# Fitting a helical minibinder to holo-[acyl-carrier-protein] synthase

The surface of holo-[acyl-carrier-protein] synthase that this binder covers is mostly β-sheet, bordered by loops and a piece of helix. The binder is a miniprotein of 88 residues. Every structure and outcome here reflects how a computational model sees the interface, and none is a laboratory measurement.

Target sequence: MAGFDGQFSVGIDIEDIGRFKKLNLKEDKVFLNKVFTKKELKYSFSKKNFGQHLAVRYVAKEAVVKALGNKKIAYNKIEIVNDKSGRPGAVIANKRFKDINIKISLSHCSDKAVAMALLI

Starting binder: SDEEFAALIALIRSMPKDVIREALRDFAKQVKGKSEAERRRLLRTTAEELQRLGQGVVEQIAGGRGDYTFDLDQDAFIDDAIAWADRN

Modelled complex:
Amino acid sequence: MAGFDGQFSVGIDIEDIGRFKKLNLKEDKVFLNKVFTKKELKYSFSKKNFGQHLAVRYVAKEAVVKALGNKKIAYNKIEIVNDKSGRPGAVIANKRFKDINIKISLSHCSDKAVAMALLI
Amino acid sequence: SDEEFAALIALIRSMPKDVIREALRDFAKQVKGKSEAERRRLLRTTAEELQRLGQGVVEQIAGGRGDYTFDLDQDAFIDDAIAWADRN
């Protein structure tokens, strides 16, 4: 069965956006490729406020990992995507978790990003 | 700032409802055939987990300053979730 016995697994995380405003695609290449997918980097760095876009994706991955019980998964194997209506979601490139339906919610203020993940 | 902090706290307090409601369609399929009493019991477990996690986030934001609490009205959450699922 796909990991739920009629209940939700939940994760929540918060992160400072300032950590991500200082990142440079060229100088921080190793870290960025370790944490983010190529699609996430392309999208985030296409925006003037790329630090915020990186931060919300990072905190979303943290929330997903917490909802999975802090299992070790490479963060670049968790991709934050938008559905057809523009609503955020997550996909895990790992056979063990392929059947898990992931719902996420993202928010931020000027200096903090927060995410919640719900696994069905 | 205090205004941004208060807004973030309010947003965190609203997130569990929004996330749960988005997932209720899938949840209803998974608990098909279970009694209302069993569905309420399962939702209580989820509400307790959400309460604990939300409090952890609020404490992290507070940084040990002041007594900010995340209070999920668990009974209201469960009532709303069941009513929404029954309509949809």
């Amino acid at each position: 069965m796909a990991g739920f016995d009629g209940q939700f697994s939940v994760g929540i995380d918060i992160e400072d956006i300032g950590r991500f405003k200082k990142l440079n695609l060229k100088e921080d290449k190793v870290f960025l490729n370790k944490v983010f997918t190529k699609k996430e980097l392309k999208y985030s760095f296409s925006k003037k406020n790329f630090g915020q876009h990186l931060a919300v994706r990072y905190v979303a991955k943290e929330a997903v990992v917490k909802a999975l019980g802090n299992k070790k998964i490479a963060y670049n194997k968790i991709e934050i995507v938008n559905d057809k209506s523009g609503r955020p979601g997550a996909v895990i490139a790992n056979k063990r978790f392929k059947d898990i339906n992931i719902k996420i919610s993202l928010s931020h203020c000027s200096d903090k990003a927060v995410a919640m993940a719900l696994l069905i | 700032s205090d205004e941004e902090f208060a807004a973030l706290i309010a947003l965190i307090r609203s997130m569990p409802k929004d996330v749960i409601r988005e997932a209720l369609r899938d949840f209803a399929k998974q608990v098909k055939g279970k009694s209302e009493a069993e569905r309420r019991r399962l939702l209580r477990t989820t509400a307790e987990e959400l309460q604990r996690l939300g409090q952890g986030v609020v404490e992290q934001i507070a940084g040990g300053r002041g007594d900010y609490t995340f209070d999920l009205d668990q009974d209201a959450f469960i009532d709303d979730a069941i009513a929404w699922a029954d309509r949809n």

Each mutant is made from, and compared with, the parent sequence, meaning the best design so far. Residues belong to the binder unless marked as the target's.

## The helices facing the sheet

Met15→Gln puts a polar amide into helix 1. The model cannot settle where the starting binder sits, so Met15 has no known partners. The mutant ranks worse. Its placement is also uncertain, leaving no contacts to explain the result.

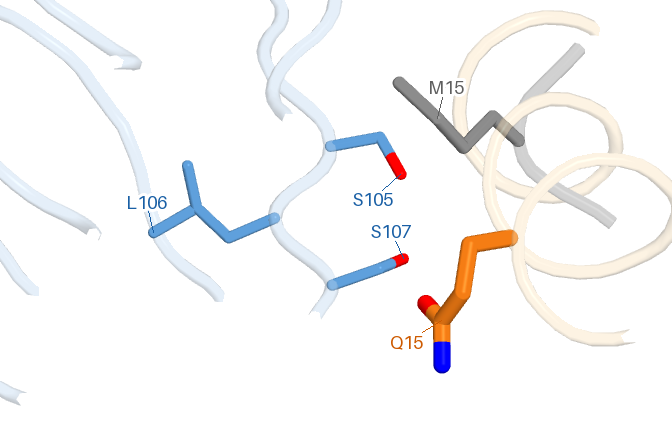
Met15→Gln near target Ser105, Leu106 and Ser107, with the old side chain gray, the new one orange and target residues blue. Each close-up shows one of several predicted models, with close polar atoms joined by dashes; only those that persist from model to model count as bonds in the text.

Leu53→Val shortens a helix 2 side chain whose partners are likewise unknown. Predicted affinity is lower. There is still no reliable pose to inspect, though valine's poorer fit to helices may contribute.

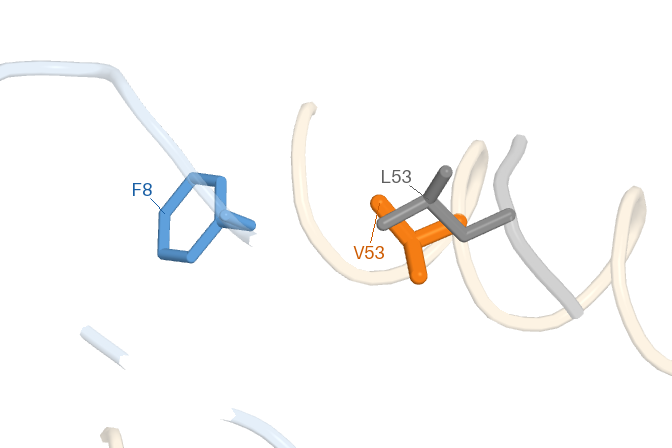
Leu53→Val beside target Phe8.

Leu11→Thr places a smaller, hydroxyl-bearing residue in helix 1, again with no earlier contacts to go on. This mutant ranks better and becomes the parent sequence. The binder now has a defined position, with Thr11 against target Ser107. A small polar side chain plausibly suits that serine better than leucine does.

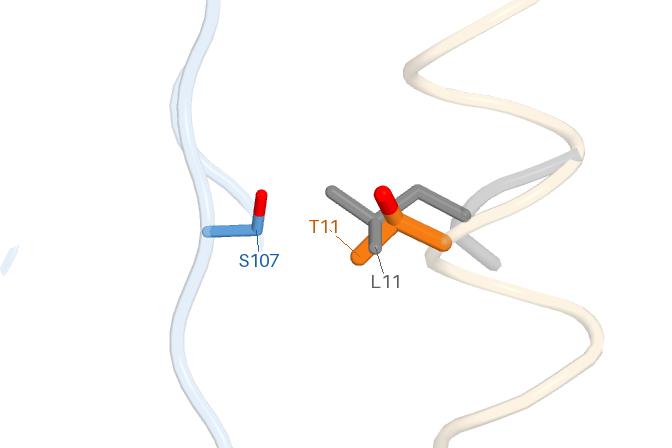
Leu11→Thr beside target Ser107.

Pro16→Ala replaces a helix 1 proline that rests on target Met116. The mutant is predicted to bind far more tightly, and Ala16 is carried forward. Alanine touches the same methionine, but the contacts around it change. Met15 reaches target Ser107, Asp18 hydrogen-bonds to target Ser105, and Ala23 meets target Phe8, while Glu4, Leu8 and Ile12 release the target's Ser110, Lys112 and Val114, respectively. Proline lacks the backbone NH that helices use for hydrogen bonding, so alanine probably lets a more regular helix lie along the sheet.

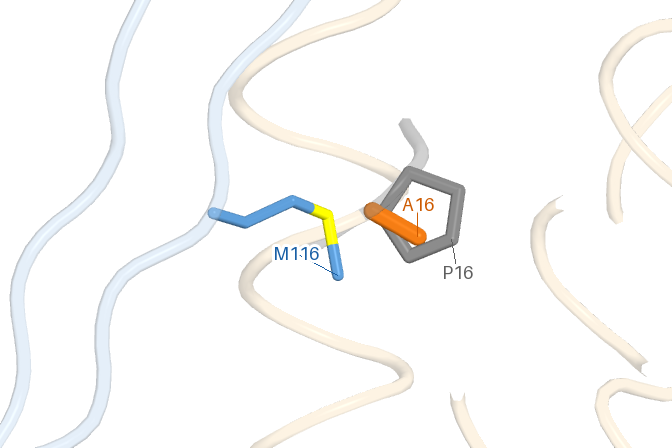
Pro16→Ala beside target Met116.

## The middle of the sheet and its polar rim

Leu50→Pro changes a helix 2 residue lying against the target's Val10 and Met116. Predicted affinity is far lower. The binder shifts, and Pro50 touches target Phe8 instead. Proline likely distorts the helix while also removing leucine's hydrophobic reach.

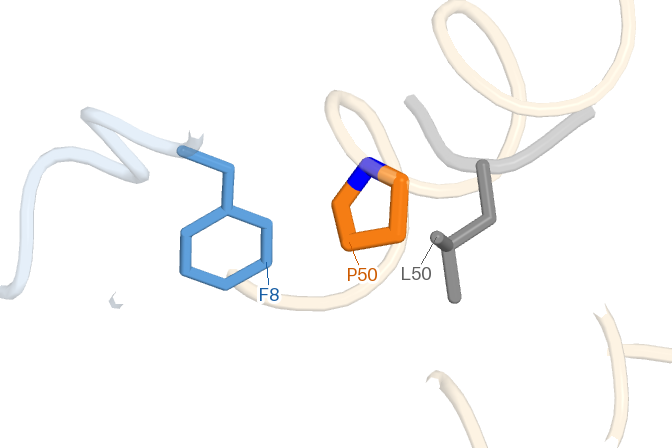
Leu50→Pro near target Phe8, with the old binder overlaid on the new pose.

Met15→Gln returns in the current parent sequence, where methionine nestles among the target's Ser105, Leu106, Ser107, Val114, Ala115 and Met116. By the model, this mutant is far less likely to bind. It no longer docks in a dependable way. Glutamine is close to methionine in size, which suggests that the cost comes from burying a polar amide.

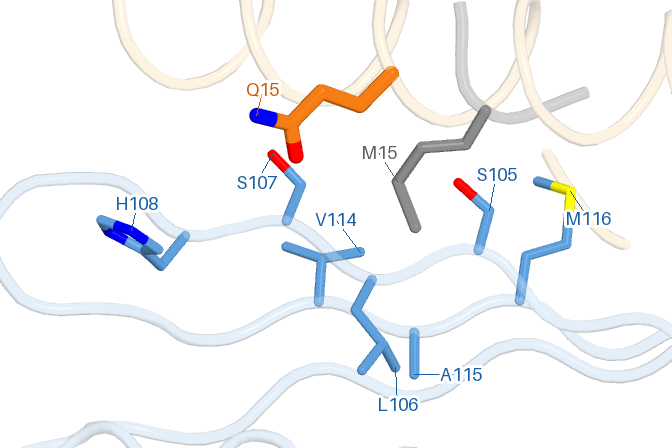
Met15→Gln overlaid on the earlier pose, among target Ser105 to His108 and Val114 to Met116.

Asp18→Leu removes a helix 1 carboxylate that forms a salt bridge with target Arg87 and a hydrogen bond with target Ser105. The substitution is predicted to diminish binding. In a shifted pose, Leu18 only grazes the serine. Leucine can make neither polar interaction, which probably accounts for the decline.

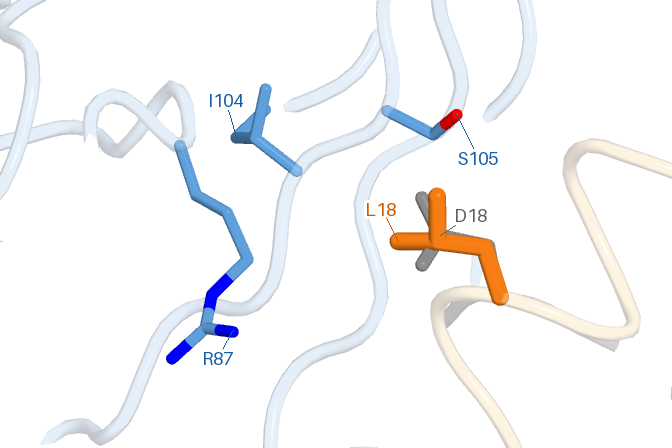
Asp18→Leu with target Arg87, Ile104 and Ser105.

## The hydrophobic faces of both helices

Leu42→Lys, Val57→Leu and Ile61→Glu alter helix 2 together. In the parent sequence, Leu42 touches the target's Gln7 and Phe8, Val57 the target's Ile12 and Ile14, and Ile61 the target's Ile14 and Lys112. The combination ranks far worse. Lys42 has no lasting partner, Leu57 meets the target's Ile12 and Met116, and Glu61 lies on target Ile12. Trading hydrophobic contacts for charges may be costly, but no single substitution can be blamed.

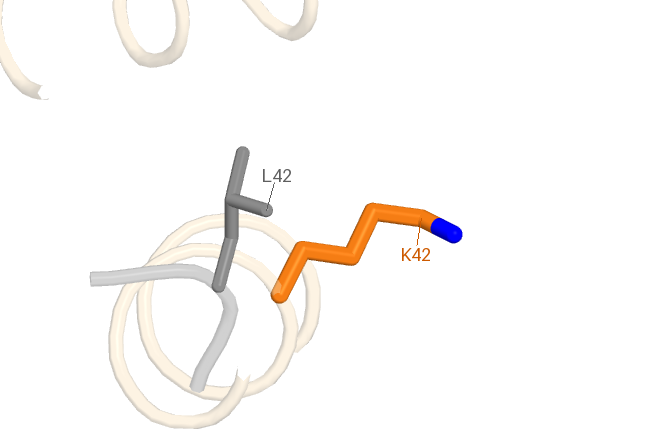
Leu42→Lys, with no target residue near enough to draw.

Leu53→Pro replaces a side chain that covers the target's Val10, Gly11 and Ile12. Binding is predicted to be much weaker. The binder moves, and Pro53 holds no consistent contact with the target. As at position 50, lost packing and a disturbed helix are both likely causes.

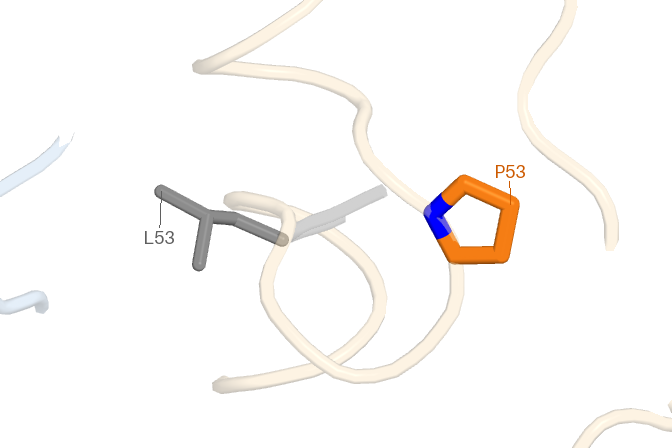
Leu53→Pro, with the old binder overlaid on the new pose and no target residue in drawing range.

Val19→Ile, Ala23→Val and Val57→Ile each add a little bulk. Val19 sits on the target's Ile104, Ser105, Met116 and Leu118, Ala23 on the target's Phe8, Leu118 and Ile120, and Val57 on the target's Ile12 and Ile14. Predicted affinity falls steeply. In the altered pose, Ile19 touches the target's Val10, Met116 and Leu118, Val23 keeps only target Phe8, and Ile57 meets the target's Ile12 and Met116. Asp18 loses its hydrogen bond to target Ser105, and Glu22 its salt bridge to target Arg87. Together, the larger side chains may push helix 1 out of register.

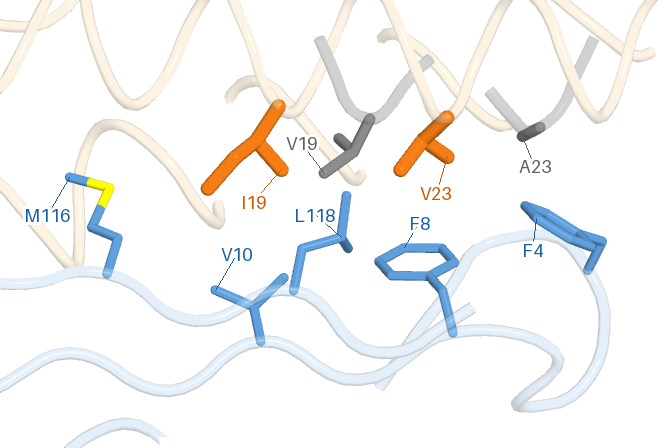
Val19→Ile and Ala23→Val with target Phe4, Phe8, Val10, Met116 and Leu118.

Phe27→His swaps a helix 1 ring that contacts the target's Phe4 and Ile120 for a smaller, more polar one. The model finds this mutant less likely to bind. His27 keeps target Phe4 but loses the isoleucine, suggesting that this oily edge prefers phenylalanine.

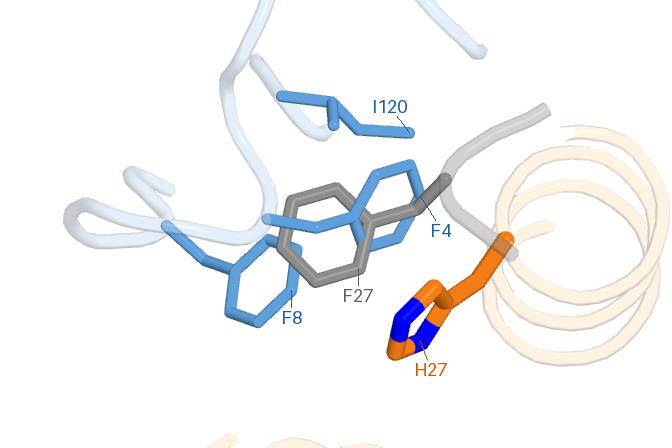
Phe27→His with target Phe4, Phe8 and Ile120.

Met15→Ala trims the side chain that spans the target strands carrying Ser105 and Met116. The result ranks worse. The binder shifts, and Ala15 merely brushes those two target residues. Taken with the glutamine mutants, this implies that the site rewards both length and nonpolar character.

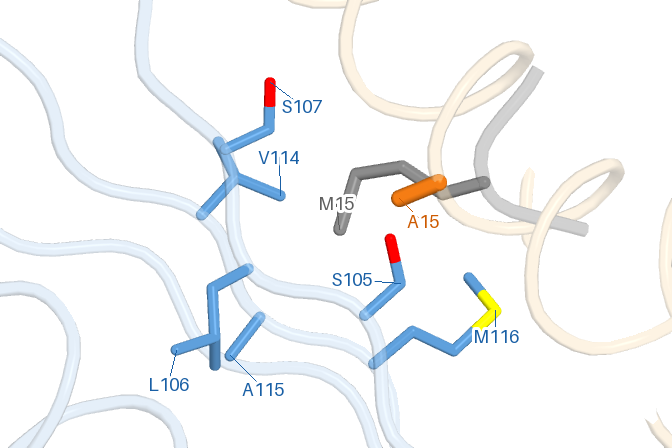
Met15→Ala among target Ser105 to Ser107 and Val114 to Met116.

Leu53→Phe introduces an aromatic ring where leucine covers the target's Val10, Gly11 and Ile12. It is predicted to diminish binding greatly. Phe53 lies against the target's Val10 and Leu118 in a changed pose. With valine and proline also disfavored, leucine's shape seems to matter beyond hydrophobicity alone.

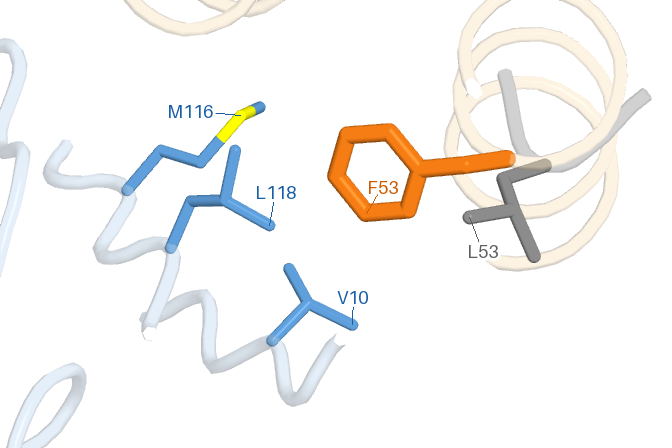
Leu53→Phe with target Val10, Met116 and Leu118.

## From the central strands to the target's N-terminal edge

Ile12→Val, Glu22→Ala and Gly54→Met come together. Binder Ile12 touches target Ile12. Glu22 leans on the target's Arg87 and Lys103, forming a salt bridge with the arginine, and Gly54 in helix 2 has no regular partner. Predicted affinity is higher, and all three enter the parent sequence.

Val12 and Ala22 keep the same neighbors, without the salt bridge, while Met54 reaches the target's Val10 and Met116. The pose adjusts, bringing Glu49 and Leu50 onto target Phe8 as Ile20 and Ala23 leave it. Similar rearrangements occur in several lower-ranked mutants, so that movement alone does not explain the gain. New packing by Met54 may outweigh the lost charge pair, though its effect is not isolated.

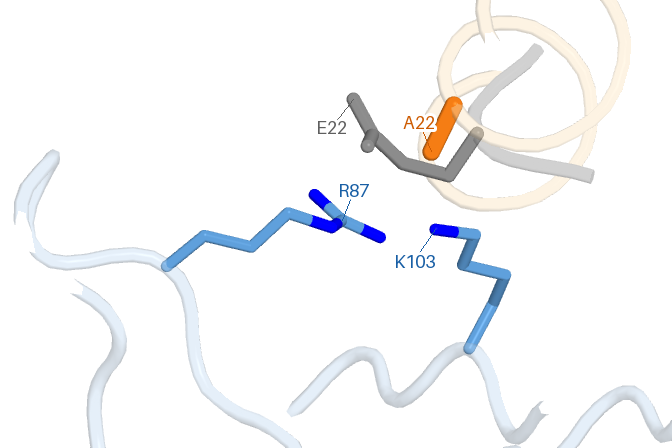
Glu22→Ala with target Arg87 and Lys103.

Ala23→Asp, Val31→Ile and Glu49→Ala span both helices. Ala23 now rests on target Ile120 and Glu49 on target Phe8, while Val31 makes no persistent contact. This mutant is far less likely to bind, by the model, and cannot be placed reliably. A carboxylate beside target Ile120 is a plausible cause, but the other substitutions may share responsibility.

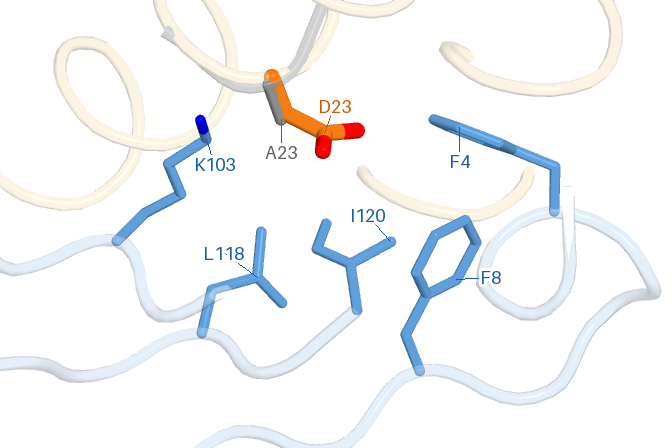
Ala23→Asp with target Phe4, Phe8, Lys103, Leu118 and Ile120.

Val31→Asn alone makes that noncontacting helix 1 position polar. Predicted affinity is essentially unchanged, and the parent sequence keeps valine. Asn31 also finds no stable partner on the target, which probably explains the tolerance.

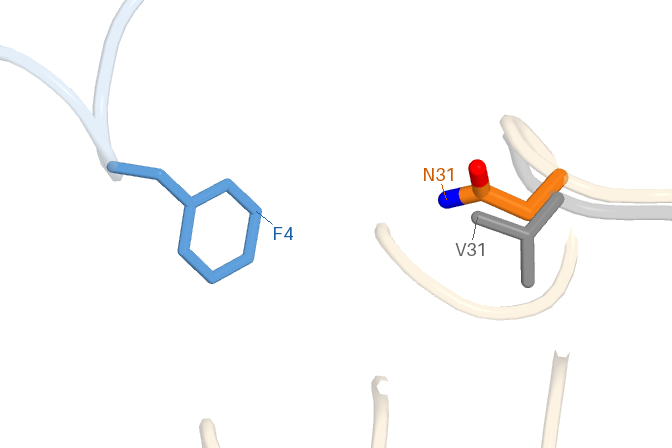
Val31→Asn with target Phe4.

Val19→Glu, Phe27→Val and Val57→Tyr change both charge and size. Val19 contacts the target's Lys103, Ile104, Ser105 and Leu118, Phe27 the target's Phe4, and Val57 the target's Val10 and Ile12. The mutant ranks far worse and has no trustworthy pose. A buried charge, a missing ring and an oversized tyrosine could each contribute, and their effects cannot be separated.

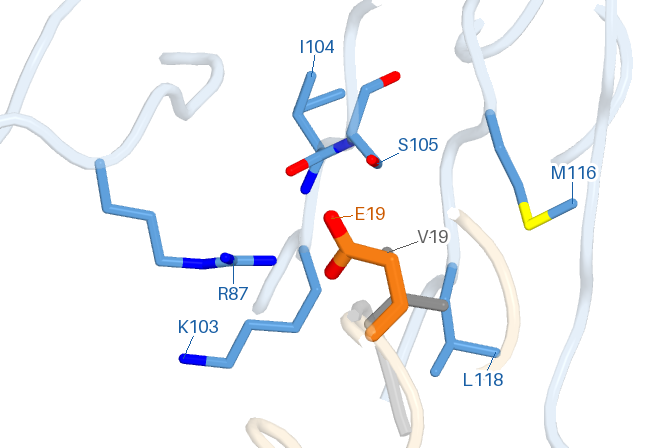
Val19→Glu overlaid on the earlier pose, with target Arg87, Lys103, Ile104, Ser105, Met116 and Leu118.

## The whole interface

The best design carries Leu11→Thr, Ile12→Val, Pro16→Ala, Glu22→Ala and Gly54→Met. It ranks far better than the starting binder, and its interface is predicted with confidence.

Final binder: SDEEFAALIATVRSMAKDVIRAALRDFAKQVKGKSEAERRRLLRTTAEELQRLMQGVVEQIAGGRGDYTFDLDQDAFIDDAIAWADRN

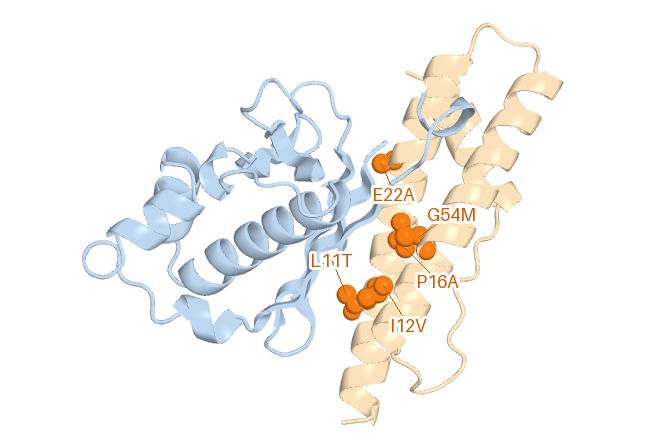
The final complex, with the target pale blue, the binder pale orange and side chains that differ from the start as orange spheres.

The predictions favor two regular helices laying closely fitted nonpolar side chains across the sheet. On helix 1, they favor long, flexible Met15 between the target's Ser105 and Met116 strands, alanine at 16, and Phe27 against target Phe4. Threonine is preferred to leucine at 11, although its contact with target Ser107 does not persist in the final design. Small nonpolar residues appear to suit 19 and 23, on the evidence of combined substitutions only.

On helix 2, Leu50, Leu53, Met54, Val57 and Ile61 cover the hydrophobic strip formed by the target's Phe8, Val10, Ile12, Met116 and Leu118. At the polar rim, the model prefers Asp18 paired with the target's Arg87 and Ser105. Asp26, never varied, adds polar bonds to the target's Asn101 and Lys103.

The predictions disfavor proline within either helix, polar or short replacements for Met15, and reshaping Leu53. Less certainly, they also weigh against new charges on the hydrophobic face and extra bulk where the helices already lie close to the sheet.